The binder covers a patch of a mobilization protein from Sporomusaceae that consists of a helical stretch and the loops beside it. The helix displays small and bulky nonpolar side chains among charged ones, while the loops contribute a mixture of polar, charged and hydrophobic groups.

Target sequence: MSYFEFVGKNPRTLYGILKYVKNEEKTKHPLMYGFGLQPDSAYEEMKAVQKLWHQTNGRQYRQFFFSFDSNINLPDEILMKIGYEIGLYYANDYQILMTMHFNTSNIHIHYVLNTVNVYTGKKFRQTKLDLFNYKLYINQILSSYKLPLIEMHLTQAELLEIDLENDIAPTE

Starting binder sequence: DIKKQLKEANERANKGIPNFSDFTESDRKAMKLYLEGSIKDLEEKLSNPNLSSETRDFYSVRLHFFQYMYYHMFLQ

A model of the two together, with the target as the first chain:
């Protein structure tokens, strides 16, 4: 079964999470793609955009991931294309580092999203409907590749994170 | 009429108006990489003659934003 989840609060700093997802020490170097950034300078570019908009406090990133079914047998190029298409949903407005990892039986993709909109400076916000629509979008991609679909229900971590954003940050 | 000017300045800051006056050399280097990469990417997208007018306008507005920033930070 394919799996997708927006990760709740992570104790790693922006530097720490980017270093972590770029450095797979156990088996194979991850394949990488940068939406609105170069992978080698992802931290510096994200930080500069945050500083440009005076958004250097609060939540600096969101992390989400996608995991292929353990029986997946496609070329790495096609897996990266699928990961690229998944990441495009937010890529017009946000910087994202995508890394693909091969260190488990389930090939998986990490996304680290800069929470600062590159054109408005506003922080990333996500309603339950927004996340449901993103999962629908992902399932349209998976269906086109004849891959197992992700589950549409929101996880406990996703619901908690959405509730926290609604309590702290202003709408829009 | 100092009160009016202060109100307008505060409103611009609250709207997230971009400001690079406190950039270090490291910040400027990172911003240059970002803007150059973003401009190149948008120019490539806009080279497609089959874009809808809506998509072309969407990319063009973004390209102009990045070109404006690049000019004022690095070409003056």
């Amino acid at each position: 079964m394919s799996y997708f989840e927006f990760v709740g609060k992570n104790p790693r700093t922006l530097y720490g999470i980017l270093k972590y997802v770029k450095n797979e020490e156990k088996t194979k170097h991850p394949l990488m793609y940068g939406f609105g950034l170069q992978p080698d300078s992802a931290y510096e570019e994200m930080k500069a955009v945050q500083k440009l908009w005076h958004q250097t406090n609060g939540r600096q990133y969101r992390q989400f991931f996608f995991s292929f079914d353990s029986n997946i047998n496609l070329p790495d190029e096609i897996l990266m294309k699928i990961g690229y298409e998944i990441g495009l949903y937010y890529a017009n407005d946000y910087q994202i580092l995508m890394t693909m990892h091969f260190n488990t039986s389930n090939i998986h993709i990490h996304y680290v999203l800069n929470t600062v909109n590159v054109y408005t400076g506003k922080k990333f916000r996500q309603t339950k409907l927004d996340l449901f629509n993103y999962k629908l979008y992902i399932n349209q991609i998976l269906s086109s590749y004849k891959l197992p679909l992700i589950e549409m229900h929101l996880t406990q971590a996703e619901l908690l994170e959405i509730d926290l954003e609604n309590d702290i940050a202003p709408t829009e | 009429d100092i009160k009016k000017q202060l109100k307008e300045a505060n409103e611009r800051a609250n709207k997230g108006i971009p400001n690079f006056s406190d950039f270090t050399e490291s910040d400027r280097k990172a911003m240059k990489l970002y803007l150059e990469g973003s401009i190149k990417d948008l120019e490539e997208k806009l080279s497609n003659p089959n874009l809808s007018s809506e998509t072309r306008d969407f990319y063009s507005v973004r390209l102009h934003f990045f070109q404006y920033m690049y000019y004022h930070m690095f070409l003056q």

Every structure and binding effect described here is predicted by computation, and none is measured.

The binder is a 76-residue minibinder. Its second helix and the preceding loop lie against the target helix, from Glu44 to His54, and its third helix reaches target Asn92, Asp93 and Tyr119. Each mutant is compared with the parent sequence, the best design so far, which at first is the starting binder.

## Mutant 1: position 61

Our model estimates that mutating valine 61 to serine leaves binding about the same. The position is in the binder's third helix, and neither side chain keeps a steady contact with the target. Trading a methyl-bearing side chain for a small hydroxyl-bearing one apparently matters little here, and the parent sequence is kept.

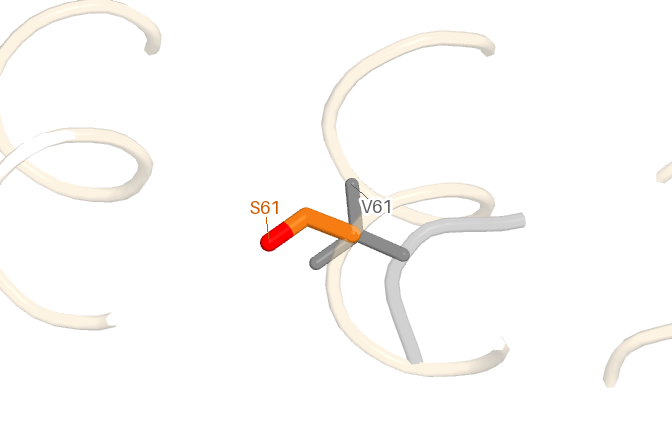
Valine 61 to serine, with the old side chain gray and the new one orange; target residues are blue in the close-ups, but none is near enough to appear here. Here and below, any dashes link polar atoms that lie close in one sampled model; a bond that most other predictions lack is treated as absent in the text.

## Mutant 2: positions 33 and 34

Consider leucine 33 to lysine together with tyrosine 34 to asparagine. Relative to the parent sequence, predicted affinity is greatly lowered.

Both positions are in the second helix. Leu33 only grazes target Gln38, Ser41 and Glu45, whereas Tyr34 nestles against target Gly36, Glu45, Val49, Gln95 and Val118. The mutant cannot be placed reliably on the target. A small polar amide is a poor substitute for an aromatic ring beside valines, which makes Asn34 a plausible cause, but the mutations are not tested separately. Neither is kept.

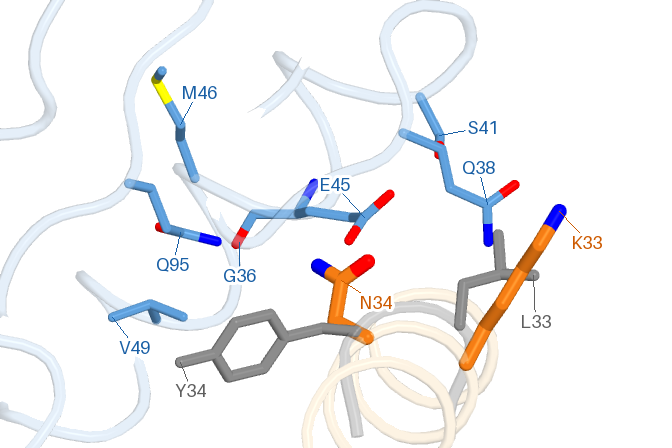
Tyrosine 34 to asparagine and leucine 33 to lysine, overlaid on the parent's pose near target Gly36, Gln38, Ser41, Glu45, Val49 and Gln95.

## Mutant 3: position 62

The predicted effect of arginine 62 to glutamate on binding is negative. From the third helix, Arg62 forms a salt bridge with target Asp93 and leans on target Tyr119. Glu62 still touches the tyrosine, but an acid cannot pair with Asp93.

The binder shifts, and its Pro18 and Asn19 lose their hold on target Trp53, Leu52 and His54. In the first helix, Arg12 meets target Trp53 and Glu8 pairs with target Lys122, although Lys4 also comes near that like charge. The original salt bridge may help fix the binder's orientation. Arg62 stays.

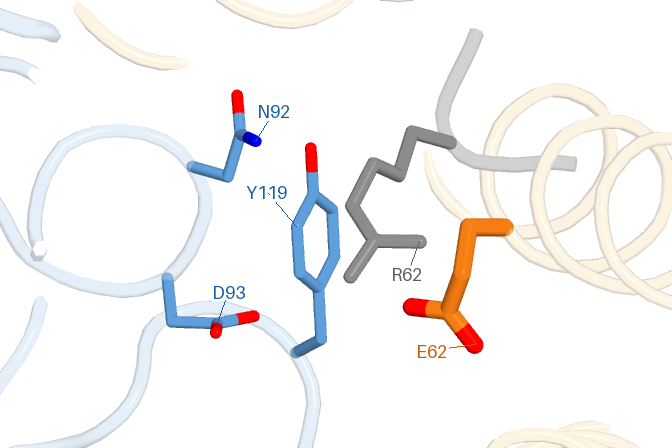
Arginine 62 to glutamate, beside target Asn92, Asp93 and Tyr119.

## Mutant 4: positions 33 and 65

Put simply, leucine 33 to tyrosine with phenylalanine 65 to leucine is predicted to make this binder stick much less tightly. Leu33 sits at the rim of the interface, while Phe65, in the third helix, rests against target Trp53 and Tyr119.

No dependable bound arrangement emerges for the mutant. Leucine is hydrophobic but lacks a flat ring to lay against those aromatics, and tyrosine might crowd the rim. Either could be responsible, and both are dropped.

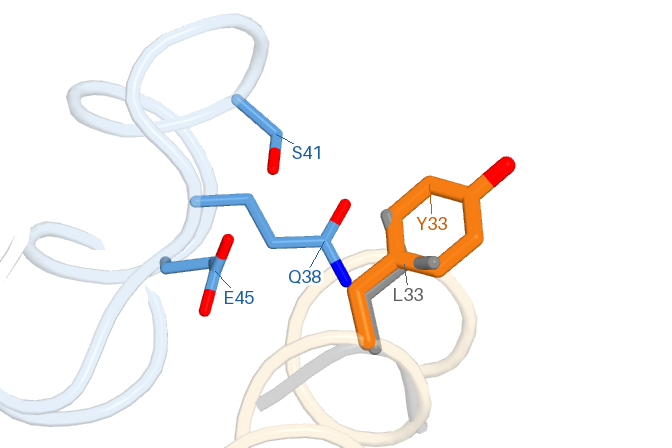
Leucine 33 to tyrosine, with target Gln38, Ser41 and Glu45.

## Mutant 5: positions 30 and 58

With the parent sequence as the baseline, alanine 30 to proline plus phenylalanine 58 to tyrosine sharply lowers predicted affinity. Ala30, in the second helix, touches target Glu44, and Phe58, in the third, lies against target Asn92.

The model is unsure where this mutant sits. Proline has no backbone amide hydrogen and tends to kink a helix, so it is a likelier culprit than an added hydroxyl, though this pair cannot prove that. The parent sequence stands.

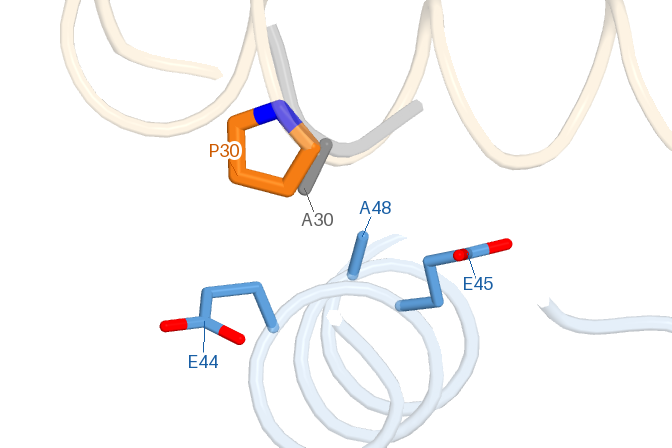
Alanine 30 to proline, near target Glu44, Glu45 and Ala48.

## Mutant 6: positions 22 and 65

Our model estimates that aspartate 22 to tyrosine, combined with phenylalanine 65 to isoleucine, greatly diminishes binding. Asp22 lies in the binder's loop and makes a backbone hydrogen bond to target Lys51, and Phe65 is the ring that meets target Trp53 and Tyr119.

Again the complex is too uncertain for new contacts to be read. The mutant removes both a negative charge near a target lysine and an aromatic contact, and this comparison cannot apportion the loss. It is set aside.

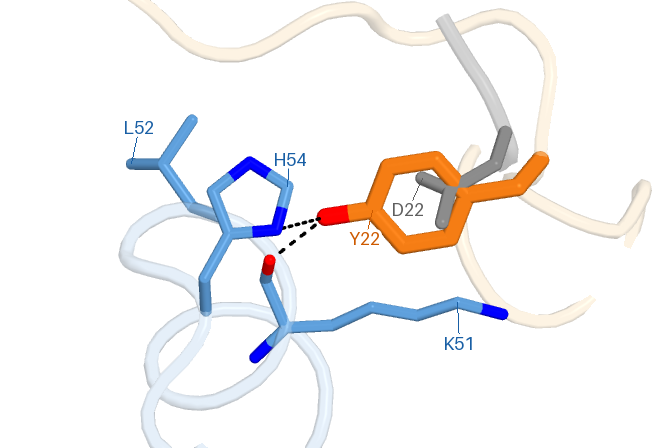
Aspartate 22 to tyrosine, alongside target Lys51, Leu52 and His54.

## Mutant 7: position 27

Consider aspartate 27 to phenylalanine. Predicted affinity falls far below that of the parent sequence. Asp27, in the second helix, lies against target Lys51 and forms a salt bridge with it, whereas the Phe27 mutant finds no convincing placement.

A bulky, uncharged ring cannot replace that ion pair. The result suggests that this spot favors a compact acid, although lost charge and added size may both matter. Asp27 is retained.

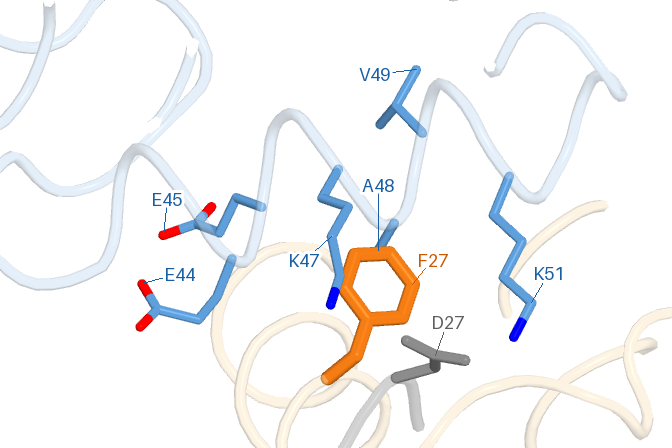
Aspartate 27 to phenylalanine, overlaid on the parent's pose with target Glu44, Lys47, Ala48 and Lys51.

## Mutant 8: position 65

The computed effect of phenylalanine 65 to isoleucine, this time alone, is strongly negative. Where Phe65 reaches target Trp53 and Tyr119, Ile65 makes no lasting contact with the target.

Hydrophobicity alone therefore seems insufficient, and the ring's reach and flat shape probably count. This mutation could by itself account for mutant 6, leaving the effect of Tyr22 unknown, and the same reasoning fits the leucine in mutant 4. Phe65 stays.

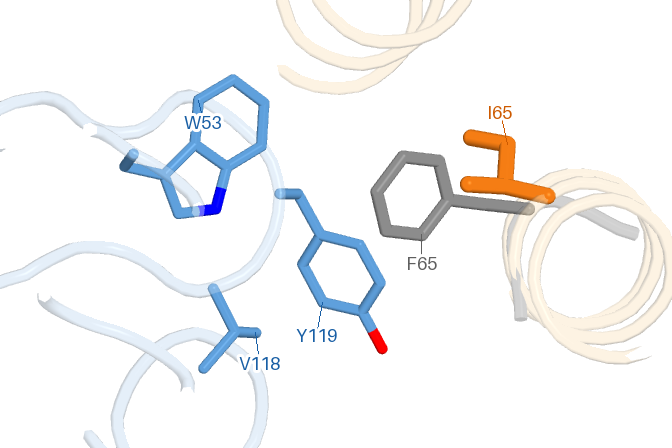
Phenylalanine 65 to isoleucine, facing target Trp53, Val118 and Tyr119.

## Mutant 9: positions 15 and 34

Put simply, lysine 15 to glutamate with tyrosine 34 to phenylalanine is predicted to make this binder stick much more tightly. In the first helix, Lys15 only brushes target Thr120, and Glu15 has no steady partner in this model.

Phe34 keeps the ring against target Val49, Gln95 and Val118, no longer rests on target Gly36, and makes a backbone hydrogen bond to target Glu45. Binder Leu33 also settles against Glu45, while the loop's Asn19 and Phe20 lose contacts around target Leu52 and His54.

Removing the hydroxyl may suit a partly nonpolar niche, and the charge reversal may suit nearby target Lys122. Neither mutation is isolated, so the credit belongs to the pair. This mutant becomes the parent sequence.

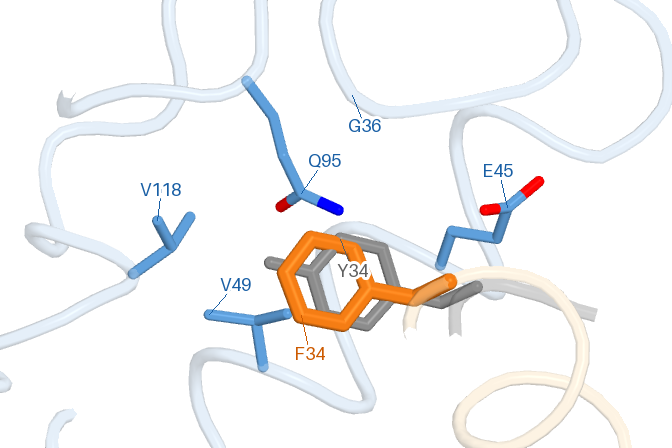
Tyrosine 34 to phenylalanine, among target Gly36, Glu45, Val49, Gln95 and Val118.

## Mutant 10: position 61

With the new parent sequence as the baseline, valine 61 to serine raises predicted affinity. Both side chains just skim target Tyr119, so direct contacts do not explain the gain.

The differences appear elsewhere. Binder Asn19 recovers its backbone hydrogen bond with target Leu52, Phe20 returns to that leucine, and Phe66 rests against target Val118. The same mutation is neutral in mutant 1, where those loop contacts are already present, so any benefit seems indirect and dependent on the surrounding sequence. Ser61 joins Glu15 and Phe34 in the parent sequence.

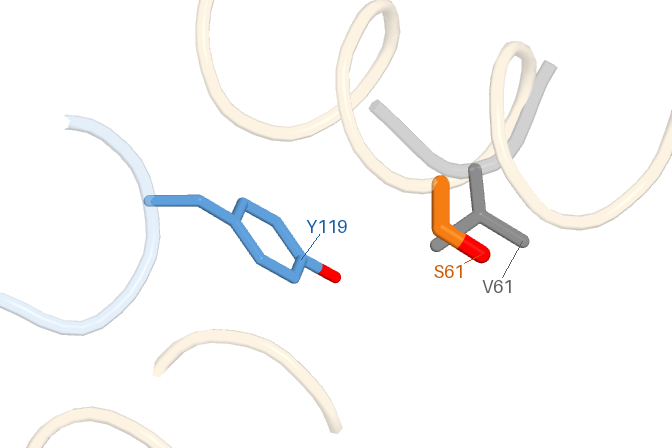
Valine 61 to serine, next to target Tyr119.

## Mutant 11: position 62

Our model estimates that arginine 62 to tyrosine severely diminishes binding. Tyr62 lies against target Tyr119 and hydrogen bonds to its backbone, but the salt bridge with target Asp93 is gone.

The binder moves, gaining contacts from Arg12 to target Trp53 and from Phe58 to target Tyr119, and bringing Lys4 near the like-charged target Lys122. Meanwhile binder Pro18, Asn19 and Met31 lose contacts with the target helix. The new hydrogen bond apparently cannot make up for the ion pair, and the mutation is discarded.

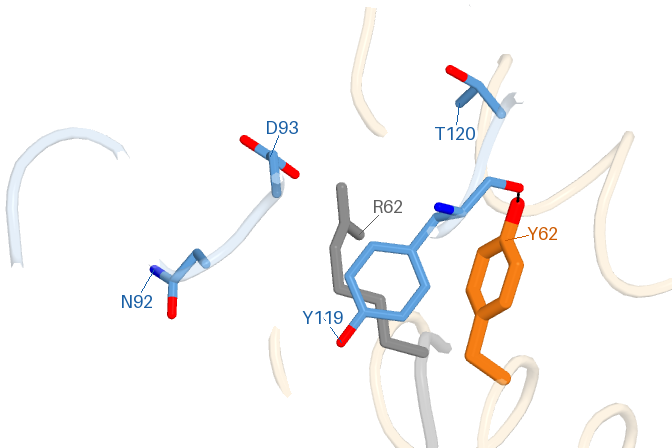
Arginine 62 to tyrosine, with target Asn92, Asp93, Tyr119 and Thr120.

## Mutant 12: position 62

Consider arginine 62 to leucine. Relative to the parent sequence, expected affinity is much lower. Arginine serves both target Asp93 and Tyr119, while the leucine mutant has no trustworthy bound structure. A shorter, nonpolar side chain offers the aspartate neither charge nor hydrogen bonds, which probably underlies the loss. The parent sequence is unchanged.

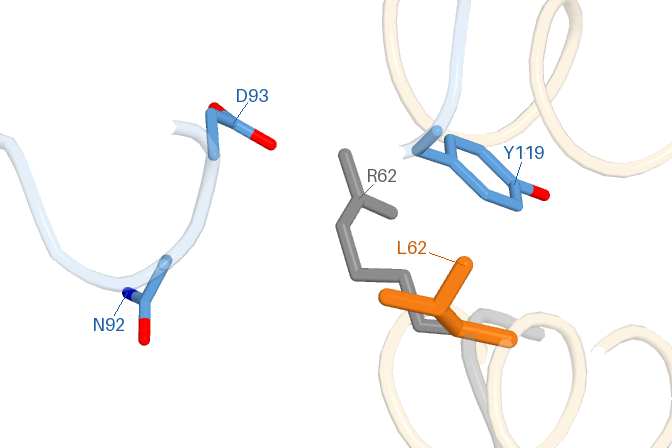
Arginine 62 to leucine, overlaid on the parent's pose by target Asn92, Asp93 and Tyr119.

## Mutant 13: positions 19 and 31

The modelled effect of asparagine 19 to threonine with methionine 31 to valine is heavily negative. The loop's Asn19 bonds backbone to backbone with target Leu52 and touches target His54, but Thr19 holds no steady contact. In the second helix, Met31 spans target Ala48, Val49 and Leu52, while the shorter Val31 reaches only Ala48.

Binder Arg62 gains a hydrogen bond to the backbone of target Asn92, and Phe34 loses its bond to target Glu45. Both mutated positions loosen their grip on the target helix, so either may contribute. Neither is carried forward.

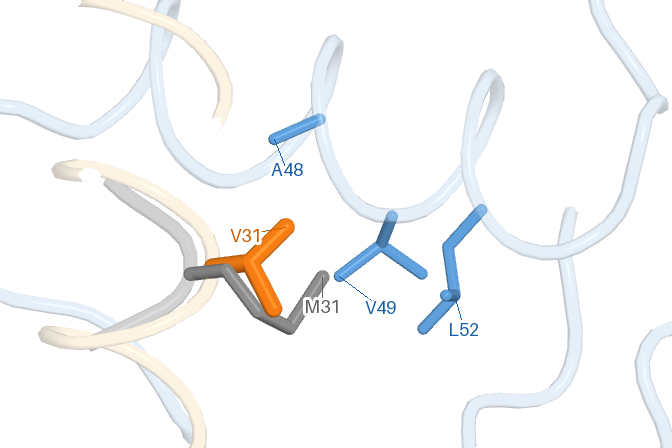
Methionine 31 to valine, opposite target Ala48, Val49 and Leu52.

## Mutant 14: position 62

Put simply, arginine 62 to methionine is predicted to make this binder stick far less tightly. Methionine mimics arginine's long, flexible stem and keeps the contact with target Tyr119, but it cannot pair with target Asp93.

The binder slides again. Its Gln5, Arg12 and Leu42 pick up target Thr120, Trp53 and Tyr119, respectively, while Pro18, Asn19 and Phe23 give up contacts at target Trp53 and Leu52. Every replacement tried at position 62 lacks a positive charge and fares worse, pointing to the salt bridge as the feature that matters. Arg62 remains.

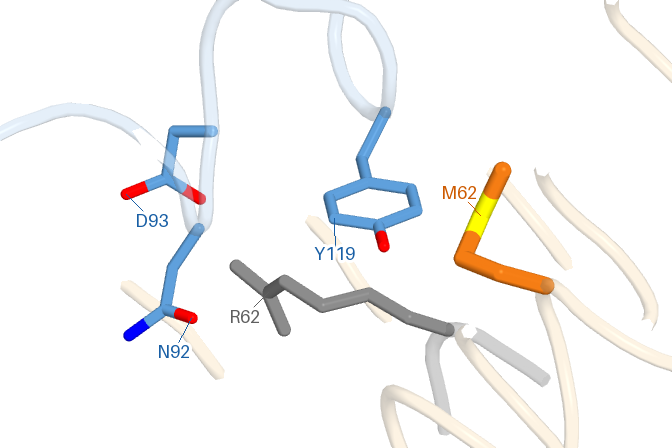
Arginine 62 to methionine, near target Asn92, Asp93 and Tyr119.

## Mutant 15: position 31

With the parent sequence as the baseline, methionine 31 to isoleucine steeply lowers predicted affinity. Ile31 touches the same target residues as Met31, namely Ala48, Val49 and Leu52. Elsewhere, binder Asp22 loses its backbone hydrogen bond to target Lys51, and Arg62 gains a bond to the backbone of target Asn92.

These small changes do not readily explain so large a drop. Isoleucine, like the valine in mutant 13, branches close to the backbone and may fit this patch less well than a flexible methionine. Met31 is kept.

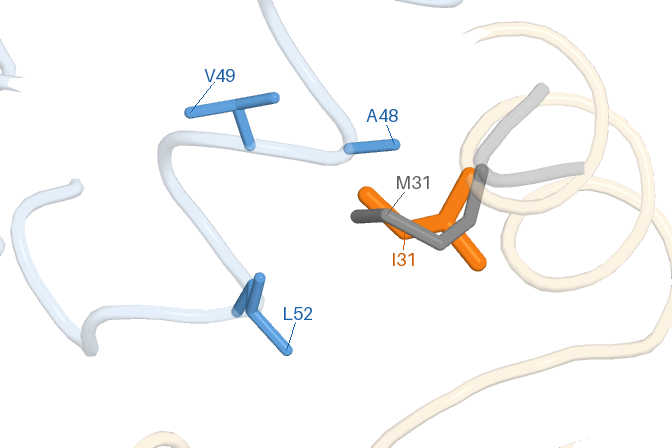
Methionine 31 to isoleucine, against target Ala48, Val49 and Leu52.

## The resulting design

The best design is mutant 10, which carries lysine 15 to glutamate, tyrosine 34 to phenylalanine and valine 61 to serine.

Final binder sequence: DIKKQLKEANERANEGIPNFSDFTESDRKAMKLFLEGSIKDLEEKLSNPNLSSETRDFYSSRLHFFQYMYYHMFLQ

It is predicted to bind far better than the starting binder, and its interface is modelled with confidence. In this final model, binder Glu15 forms a salt bridge with target Lys122, a pairing not steadily present in mutant 9. Binder Arg12 and Lys45 also hydrogen bond to target Tyr119 and Asn92, respectively.

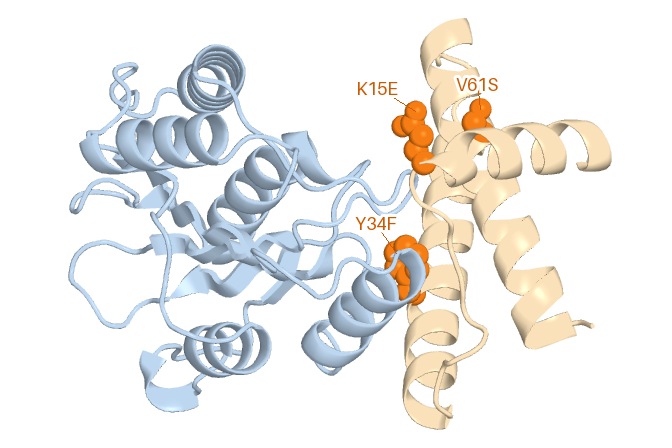
The final complex, with the target pale blue, the binder pale orange and the side chains that differ from the start as orange spheres.

## What this target wants

The predictions favor a hydrophobic center with well-placed charges around it. On the binder, that means a long, unbranched methionine at 31 over target Ala48, Val49 and Leu52, and an aromatic ring at 65 against target Trp53 and Tyr119. They also favor an arginine at 62 for target Asp93, a compact acid at 27 for target Lys51, and a loop that stays against target Leu52.

Phenylalanine at 34, beside target Val49 and Val118, is favored together with glutamate at 15, and serine at 61 helps in that setting. The predictions disfavor removing the positive charge at 62, a bulky nonpolar group at 27, and isoleucine at 31 or 65. Proline at 30 and a small polar residue at 34 also look risky, though each is seen only alongside another mutation.